Student: How does a binder grip a site where greasy side chains lie among acidic ones and exposed backbone? The target is a carrier domain-containing protein from Pseudomonadota.

Target sequence: MQHLEAVRNILGDVLNLGERKHTLTASSVLLGNIPELDSMAVVNVITALEEYFDFSVDDDEISAQTFETLGSLALFVEHKLSH

Starting minibinder: SRLRRLRSENQRPLLRFHIVYNILLEEARDNPEARELAEEARELLDLAEYVDDEEFVIIFNRIQNAFDEVFRILAAEAAEEEEEEEEEEEEEEQ

In silico complex, binder last:
């Protein structure tokens, strides 16, 4: 999974996880499992991804599956960059 | 170029809240309480563009609180499911 480390770092920065970001793996559940991941955090993560990877996210490109795990979020990034 | 920057800055977060709504509606589709909260937030999101500055702050905060309560409900459901799975595994091992 090519972008896992970068996405983990972005989550750690946006959510202010500090050393806790290192506990995140590709299978780590995000929604409902990370208290810091609230409504504004989702917005901020999307914005940070757009800025770091230099792409734009449309409203209909994101689903609950996209934010299910760190791995699914990293796969979303991989797909955006491949197209 | 006396454009109200505040309005432009608030427009972007409102558009992104549609994404939050879509995520939470999918996650909460089998939970009536969570669905009601997500729908209330959706209605407030539609209203936010038509209210004055003072009411906008109130509405925006209400949207966040409703969404964040859905997040809390989902976290509680995940914890219950984990507890139930542990109990089922123990019973099967007997």
């Amino acid at each position: 999974m090519q972008h896992l480390e970068a996405v983990r770092n972005i989550l750690g920065d946006v959510l202010n996880l500090g050393e806790r970001k290192h506990t995140l793996t590709a299978s780590s559940v995000l929604l409902g499992n990370i208290p810091e991941l609230d409504s504004m955090a989702v917005v901020n993560v999307i914005t940070a991804l757009e800025e770091y990877f230099d792409f734009s996210v449309d409203d209909d490109e994101i689903s609950a599956q996209t934010f299910e795990t760190l791995g699914s979020l990293a796969l979303f990034v991989e797909h955006k960059l491949s197209h | 170029s006396r454009l109200r920057r505040l309005r432009s800055e608030n427009q972007r977060p409102l558009l992104r809240f549609h994404i939050v709504y879509n995520i939470l509606l999918e996650e909460a589709r089998d939970n009536p309480e969570a669905r009601e909260l997500a729908e209330e937030a959706r209605e407030l999101l539609d209203l936010a563009e038509y209210v004055d500055d003072e009411e906008f702050v109130i509405i925006f905060n209400r949207i966040q609180n409703a969404f964040d309560e859905v997040f809390r409900i989902l976290a509680a459901e995940a914890a219950e499911e984990e507890e139930e799975e542990e109990e089922e595994e123990e019973e099967e091992e007997q």

Tutor: It must cover the grease without stranding polar groups away from water. All structures and outcomes here are computed, not measured. The binder begins with its first and third helices against the target, and each variant is compared with the incumbent, the best design so far.

Student: What about isoleucine in place of the binder's Glu26, with tyrosine in place of Phe60?

Tutor: The pair is predicted to be very damaging. Glu26 hydrogen-bonds to the backbone of target Ala64, which isoleucine's side chain cannot do, while Phe60 only grazes target Met40. The variant has no reliable placement, so the cause is unclear.

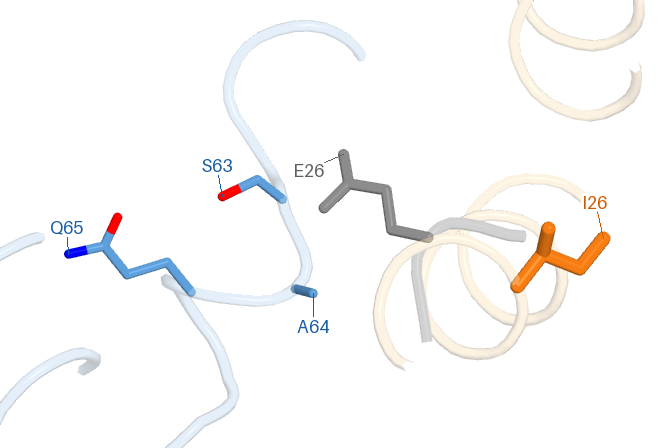
Isoleucine in place of Glu26 near target Ala64, with old side chains gray, new ones orange and target residues blue. Only one of the repeated predictions is pictured each time, with dashes for its possible hydrogen bonds; some don't hold up in repeat predictions, and the text doesn't count them.

Student: Proline in place of Val20, and valine in place of Ile23?

Tutor: Binding is much less likely, by the model. Pro20 still reaches target Ser39 and Val42, but may distort the first helix. The shorter Val23 keeps target Leu31 and meets Phe67, yet loses Ile62 and Ala64.

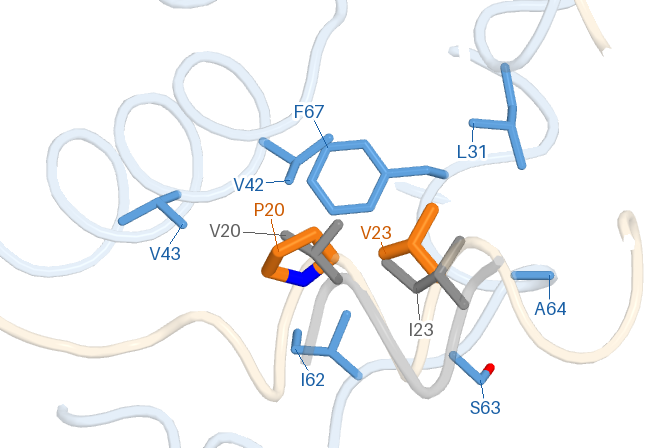
Pro20 and Val23 near target Leu31, Val42 and Ile62.

Student: Serine in place of Phe17, and glutamine in place of Asp68?

Tutor: These are predicted to be severely damaging, and the pose becomes uncertain. Serine probably cannot replace a ring covering target Ser39, Met40 and Val43, and Asp68's hydrogen bonds to Ser39 are also at stake.

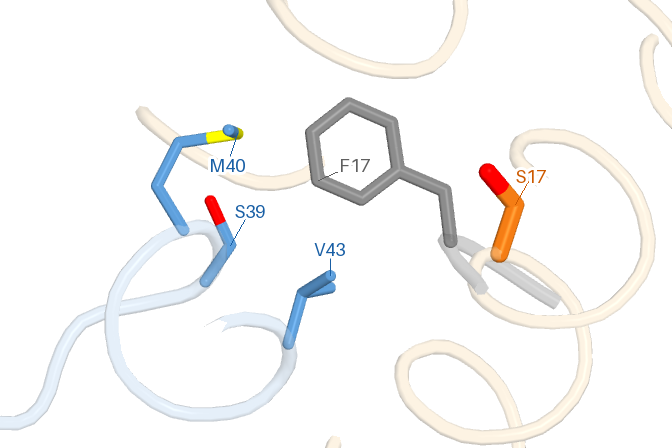
Serine in place of Phe17 near target Ser39, Met40 and Val43.

Student: Methionine in place of both Phe67 and Ala75?

Tutor: By the model, this variant is far less likely to bind. The originals rest against target Ser39 and Gly32 respectively. Flexible methionines may fit poorly, but there is no dependable pose to show it.

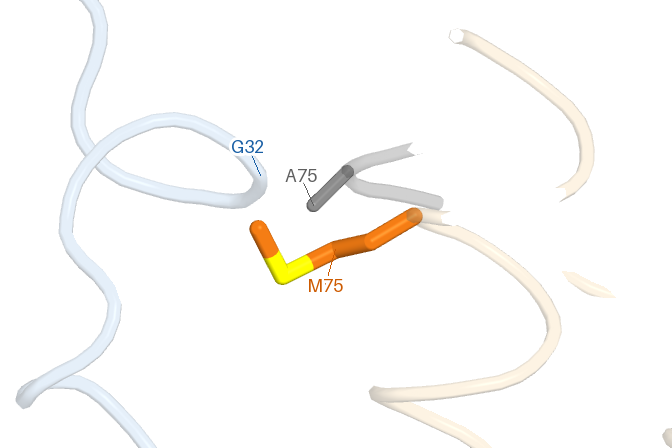
Methionine in place of Ala75 near target Gly32.

Student: Aspartate in place of Glu27, and leucine in place of Asp68?

Tutor: The combination is predicted to be highly damaging, with no settled pose. Shortening Glu27 may pull it off target Ala64. Leucine removes a like charge beside target Asp38, but cannot make Asp68's hydrogen bonds to Ser39.

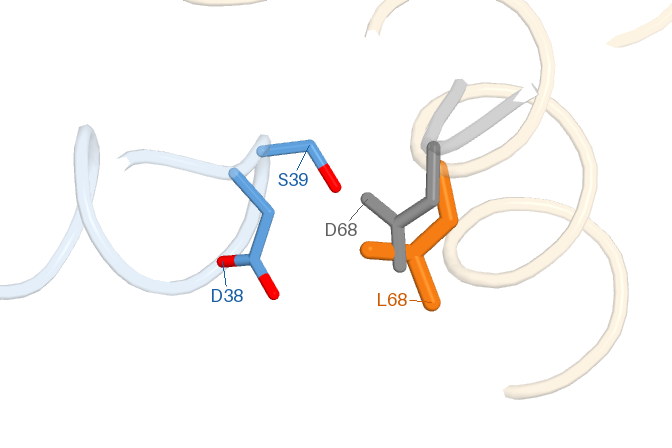
Leucine in place of Asp68 near target Asp38 and Ser39.

Student: Aspartate in place of Asn22, isoleucine in place of Glu26, and proline in place of Ala75?

Tutor: Binding becomes far less likely, by the model, and placement is unreliable. Asn22 brushes target Asp59, which could repel an aspartate. Glu26's hydrogen bond goes too, and proline may disrupt the third helix.

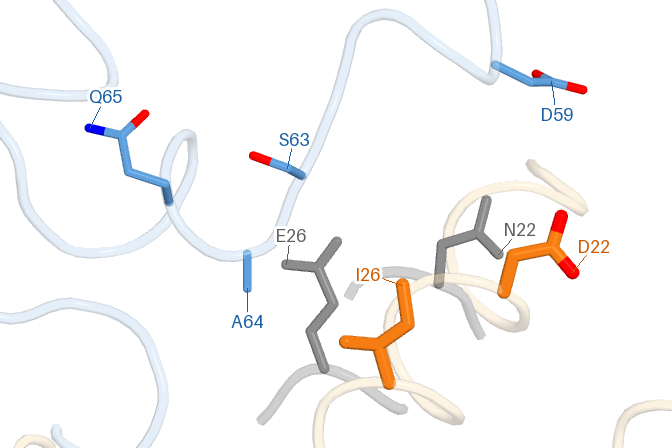
Asp22 and Ile26 near target Asp59 and Ala64, with the variant laid onto the earlier design's pose.

Student: Lysine in place of Gln64, tyrosine in place of Phe71, and arginine in place of Ala75?

Tutor: Together they are predicted to be very damaging, leaving no trustworthy pose. Gln64 lies against target Met40, Phe71 against Leu31, Asp38 and Ser39, and Ala75 against Gly32. Added bulk or charge may crowd this face.

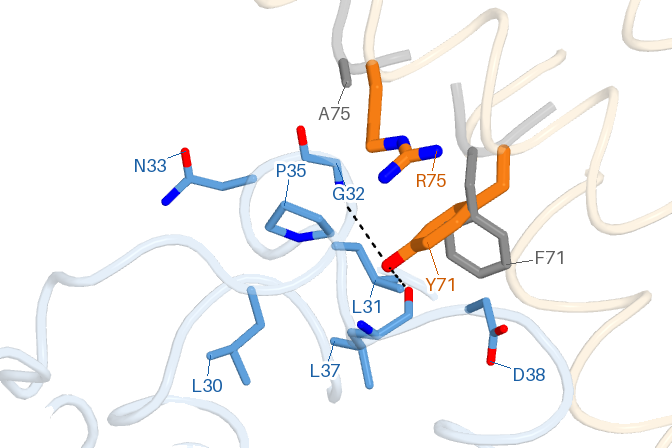
Tyr71 and Arg75 near target Leu31, Gly32 and Asp38.

Student: Arginine in place of Ile19, with leucine in place of both Ile23 and Ala75?

Tutor: This variant is much less likely to bind, by the model, and its position is unresolved. Ile19 nestles against target Ile46 and Ile62, plausibly a poor home for a charge despite nearby Asp59. The leucines also change the shapes facing target Leu31 and Gly32.

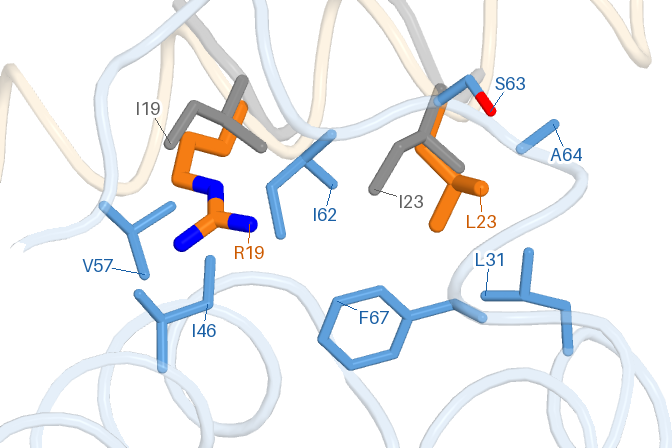
Arg19 and Leu23 near target Leu31, Ile46 and Ile62, with the variant laid onto the earlier design's pose.

Student: Leucine in place of Glu27, serine in place of Asp68, and tyrosine in place of Phe71?

Tutor: The prediction is strongly damaging. Leu27 keeps target Ala64, but Ser68 loses the hydrogen bonds to Ser39. Tyr71 bonds to the backbone of target Gly32 while leaving Leu31, Asp38 and Ser39. A new hydrogen bond apparently cannot repay those losses.

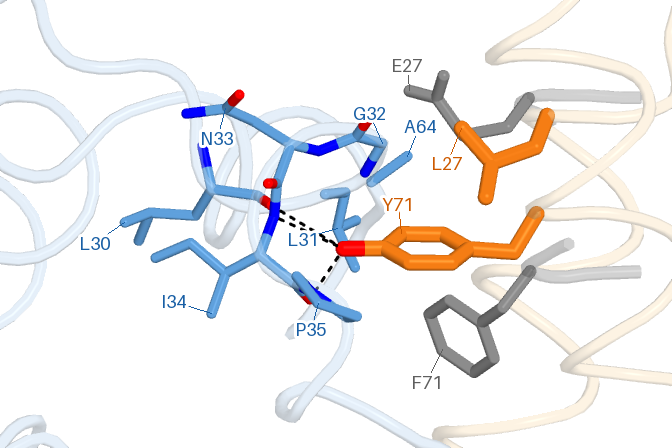
Tyr71 and Leu27 near target Leu31, Gly32 and Ala64.

Student: Arginine in place of both Asn22 and Ala78?

Tutor: This is predicted to be advantageous, and becomes the incumbent. Where Asn22 only skimmed target Asp59, Arg22 hydrogen-bonds to its backbone. Ala78 had no lasting contact, whereas Arg78 reaches target Val29 and Asn33 and bonds to Leu31's backbone. Long, positive hydrogen-bond donors plausibly suit this acidic target, though the credit cannot be divided.

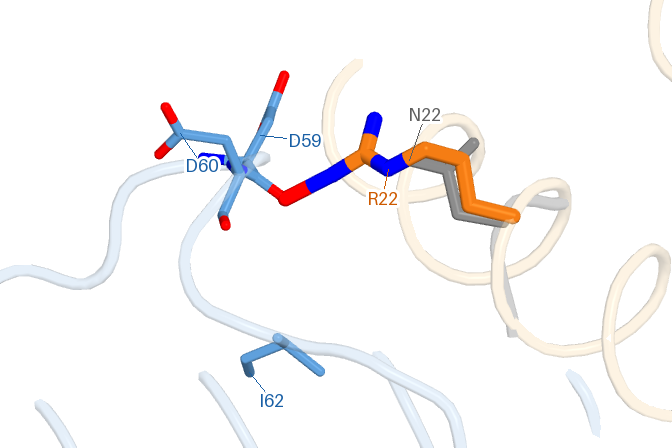
Arginine in place of Asn22 near target Asp59, Asp60 and Ile62.

Student: Leucine in place of Asn10, glutamate in place of Leu15, and valine in place of Gln64?

Tutor: Binding is more likely, by the model, so these swaps join the arginines in the incumbent. The contacts do not explain why. Position 10 stays off the target, 15 still grazes target Asp59, and 64, which lightly touched Ser39 and Met40, now brushes only Ser39.

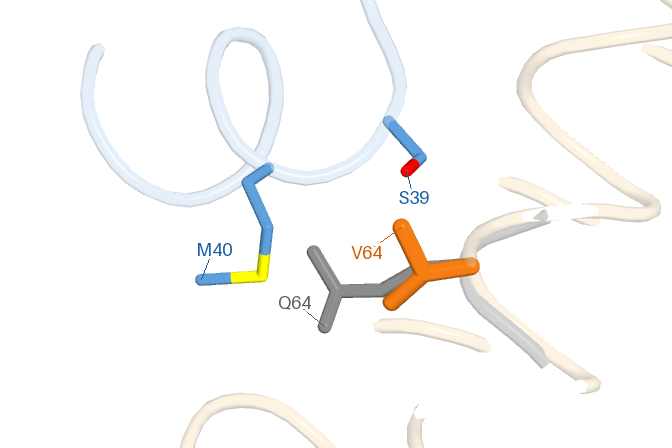
Valine in place of Gln64 near target Ser39 and Met40.

Student: Proline in place of Val20, valine in place of Glu26, and glutamate in place of Phe71?

Tutor: These are predicted to be severely damaging. Glu71 hydrogen-bonds to target Ser39, but gives up the ring's contacts with Leu31, Leu37 and Val42 and puts a like charge beside Asp38, probably a poor trade. Pro20 loses target Val42, and Val26 loses Ala64.

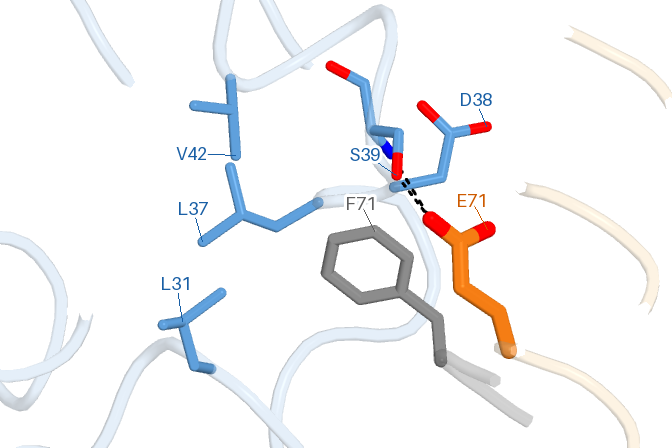
Glutamate in place of Phe71 near target Leu31, Asp38 and Ser39.

Student: Valine in place of Glu26, leucine in place of Phe67, and aspartate in place of Ala75?

Tutor: They are predicted to be tolerated, with about equal standing, so the incumbent stays. The new side chains keep their respective target neighbors, Ala64, Ser39 and Gly32. Glu26's hydrogen bond disappears, suggesting it is dispensable and does not alone explain the earlier setbacks.

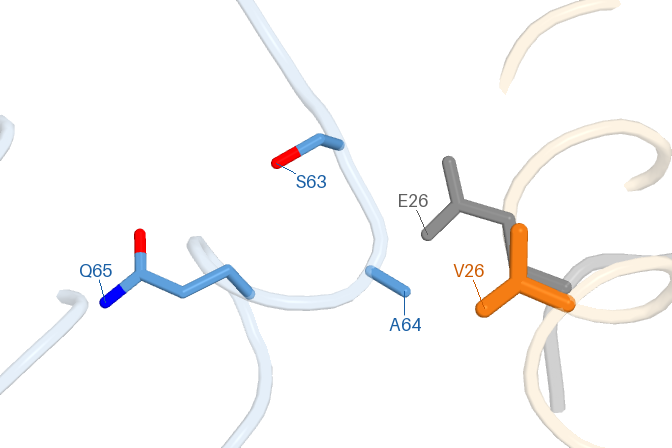
Valine in place of Glu26 near target Ser63, Ala64 and Gln65.

Student: Tyrosine in place of both Val20 and Ile23?

Tutor: By the model, binding is far less likely, and no convincing pose emerges. Val20 fits against target Ser39 and Val42, and Ile23 against Leu31, Ser63, Ala64 and Phe67. The rings are probably too bulky there.

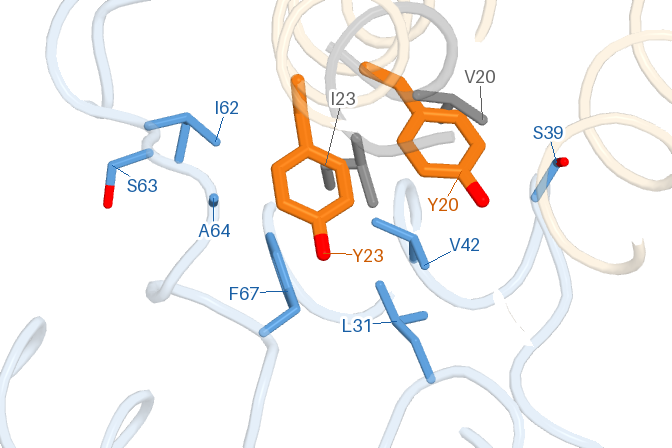
Tyr20 and Tyr23 near target Leu31, Val42 and Phe67.

Student: Leucine in place of Asp68, and glutamine in place of Arg78?

Tutor: This pair is predicted to be very damaging. Leu68 loses hold of target Asp38 and Ser39, while Gln78 loses Asn33 and only skims Val29 and Gly32. The third helix seems to loosen its grip.

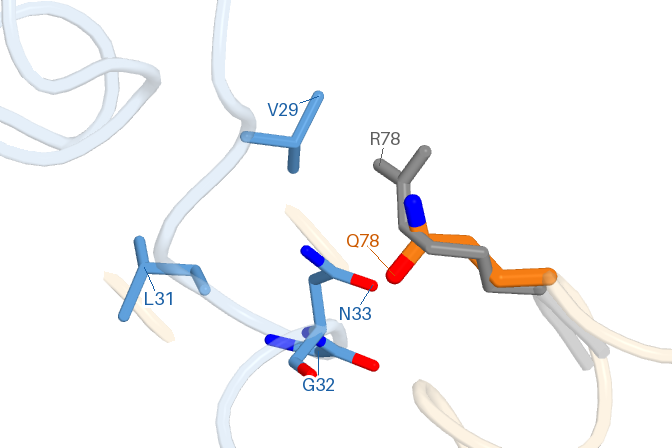
Glutamine in place of Arg78 near target Val29, Gly32 and Asn33.

Student: Tyrosine in place of both Ile19 and Arg22?

Tutor: The variant is much less likely to bind, by the model. Tyr19 keeps isoleucine's partners and adds a bond to target Val57's backbone. Tyr22 forfeits arginine's bonds to the backbone of target Asp59 and Ile62, perhaps the greater effect.

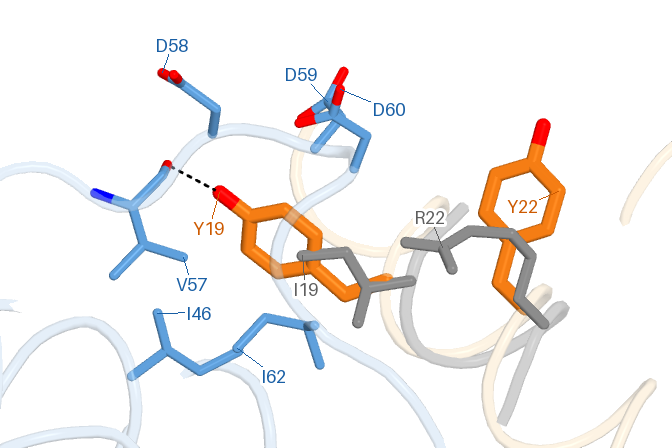
Tyr19 and Tyr22 near target Ile46, Asp59 and Ile62.

Student: Leucine in place of Pro13, histidine in place of Arg22, and phenylalanine in place of Glu27?

Tutor: Their predicted effect is highly damaging. Leu13 keeps target Met40, and Phe27 keeps Leu31 and Ala64. But His22 makes no lasting contact, perhaps lacking arginine's reach, and the binder's Ile23 slips off target Leu31 and Ser63.

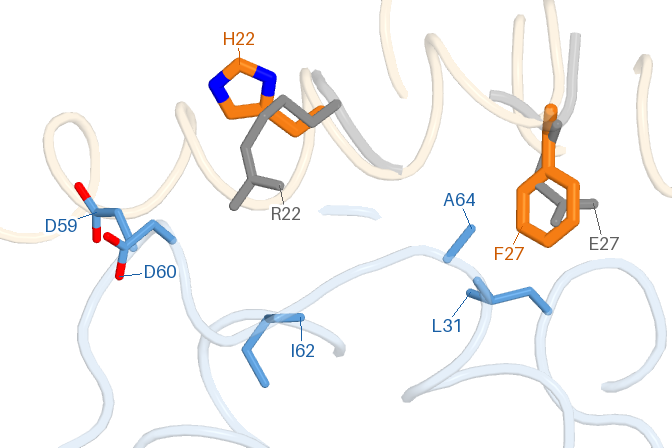
His22 and Phe27 near target Leu31, Asp59 and Ala64.

Student: Lysine in place of Arg16, leucine in place of Asp68, and glutamate in place of Arg78?

Tutor: Binding is far less likely, by the model, with no credible pose. Arg16 lies along target Val43 and Ile46, salt-bridges Glu50 and bonds to Val57's backbone, a combination lysine may struggle to match. Asp68's hydrogen bonds also go, and the charge at 78 reverses.

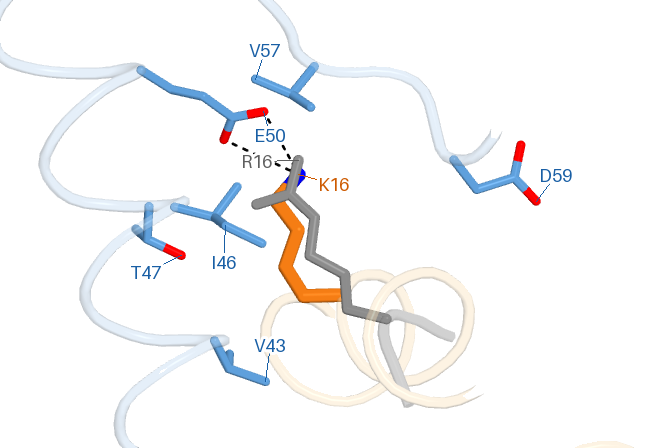
Lysine in place of Arg16 near target Val43, Glu50 and Val57.

Student: Which design comes out best overall?

Tutor: The one carrying Leu10, Glu15, Arg22, Val64 and Arg78. By the model, it is far more likely to bind than the start, and its interface is confidently placed.

Final sequence: SRLRRLRSELQRPLERFHIVYRILLEEARDNPEARELAEEARELLDLAEYVDDEEFVIIFNRIVNAFDEVFRILAAERAEEEEEEEEEEEEEEQ

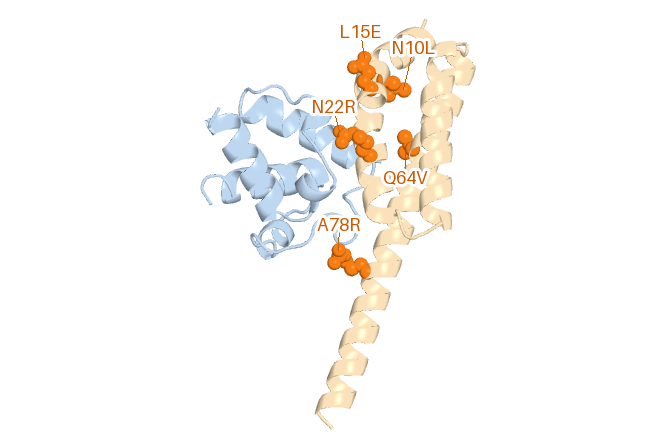
The final complex, with the target pale blue, the binder pale orange and side chains that differ from the start as orange spheres.

Student: So what does this target want from a binder?

Tutor: The predictions favor a fitted hydrophobic center: aromatic Phe17 over target Met40 and Val43, Phe71 over Leu31, Leu37 and Val42, and branched aliphatic side chains at binder positions 19, 20 and 23. Around it they favor arginines: at 16 for target Glu50, at 22 for the backbone of Asp59 and Ile62, and at 78 for Val29 and Asn33. They also favor keeping Asp68 bonded to target Ser39, despite neighboring Asp38. Binder positions 26, 67 and 75 allow some latitude.

Because the swaps come in groups, these preferences are inferences. The predictions argue against prolines within the contact helices, oversized rings at 20 and 23, and charged or more polar replacements in the hydrophobic center.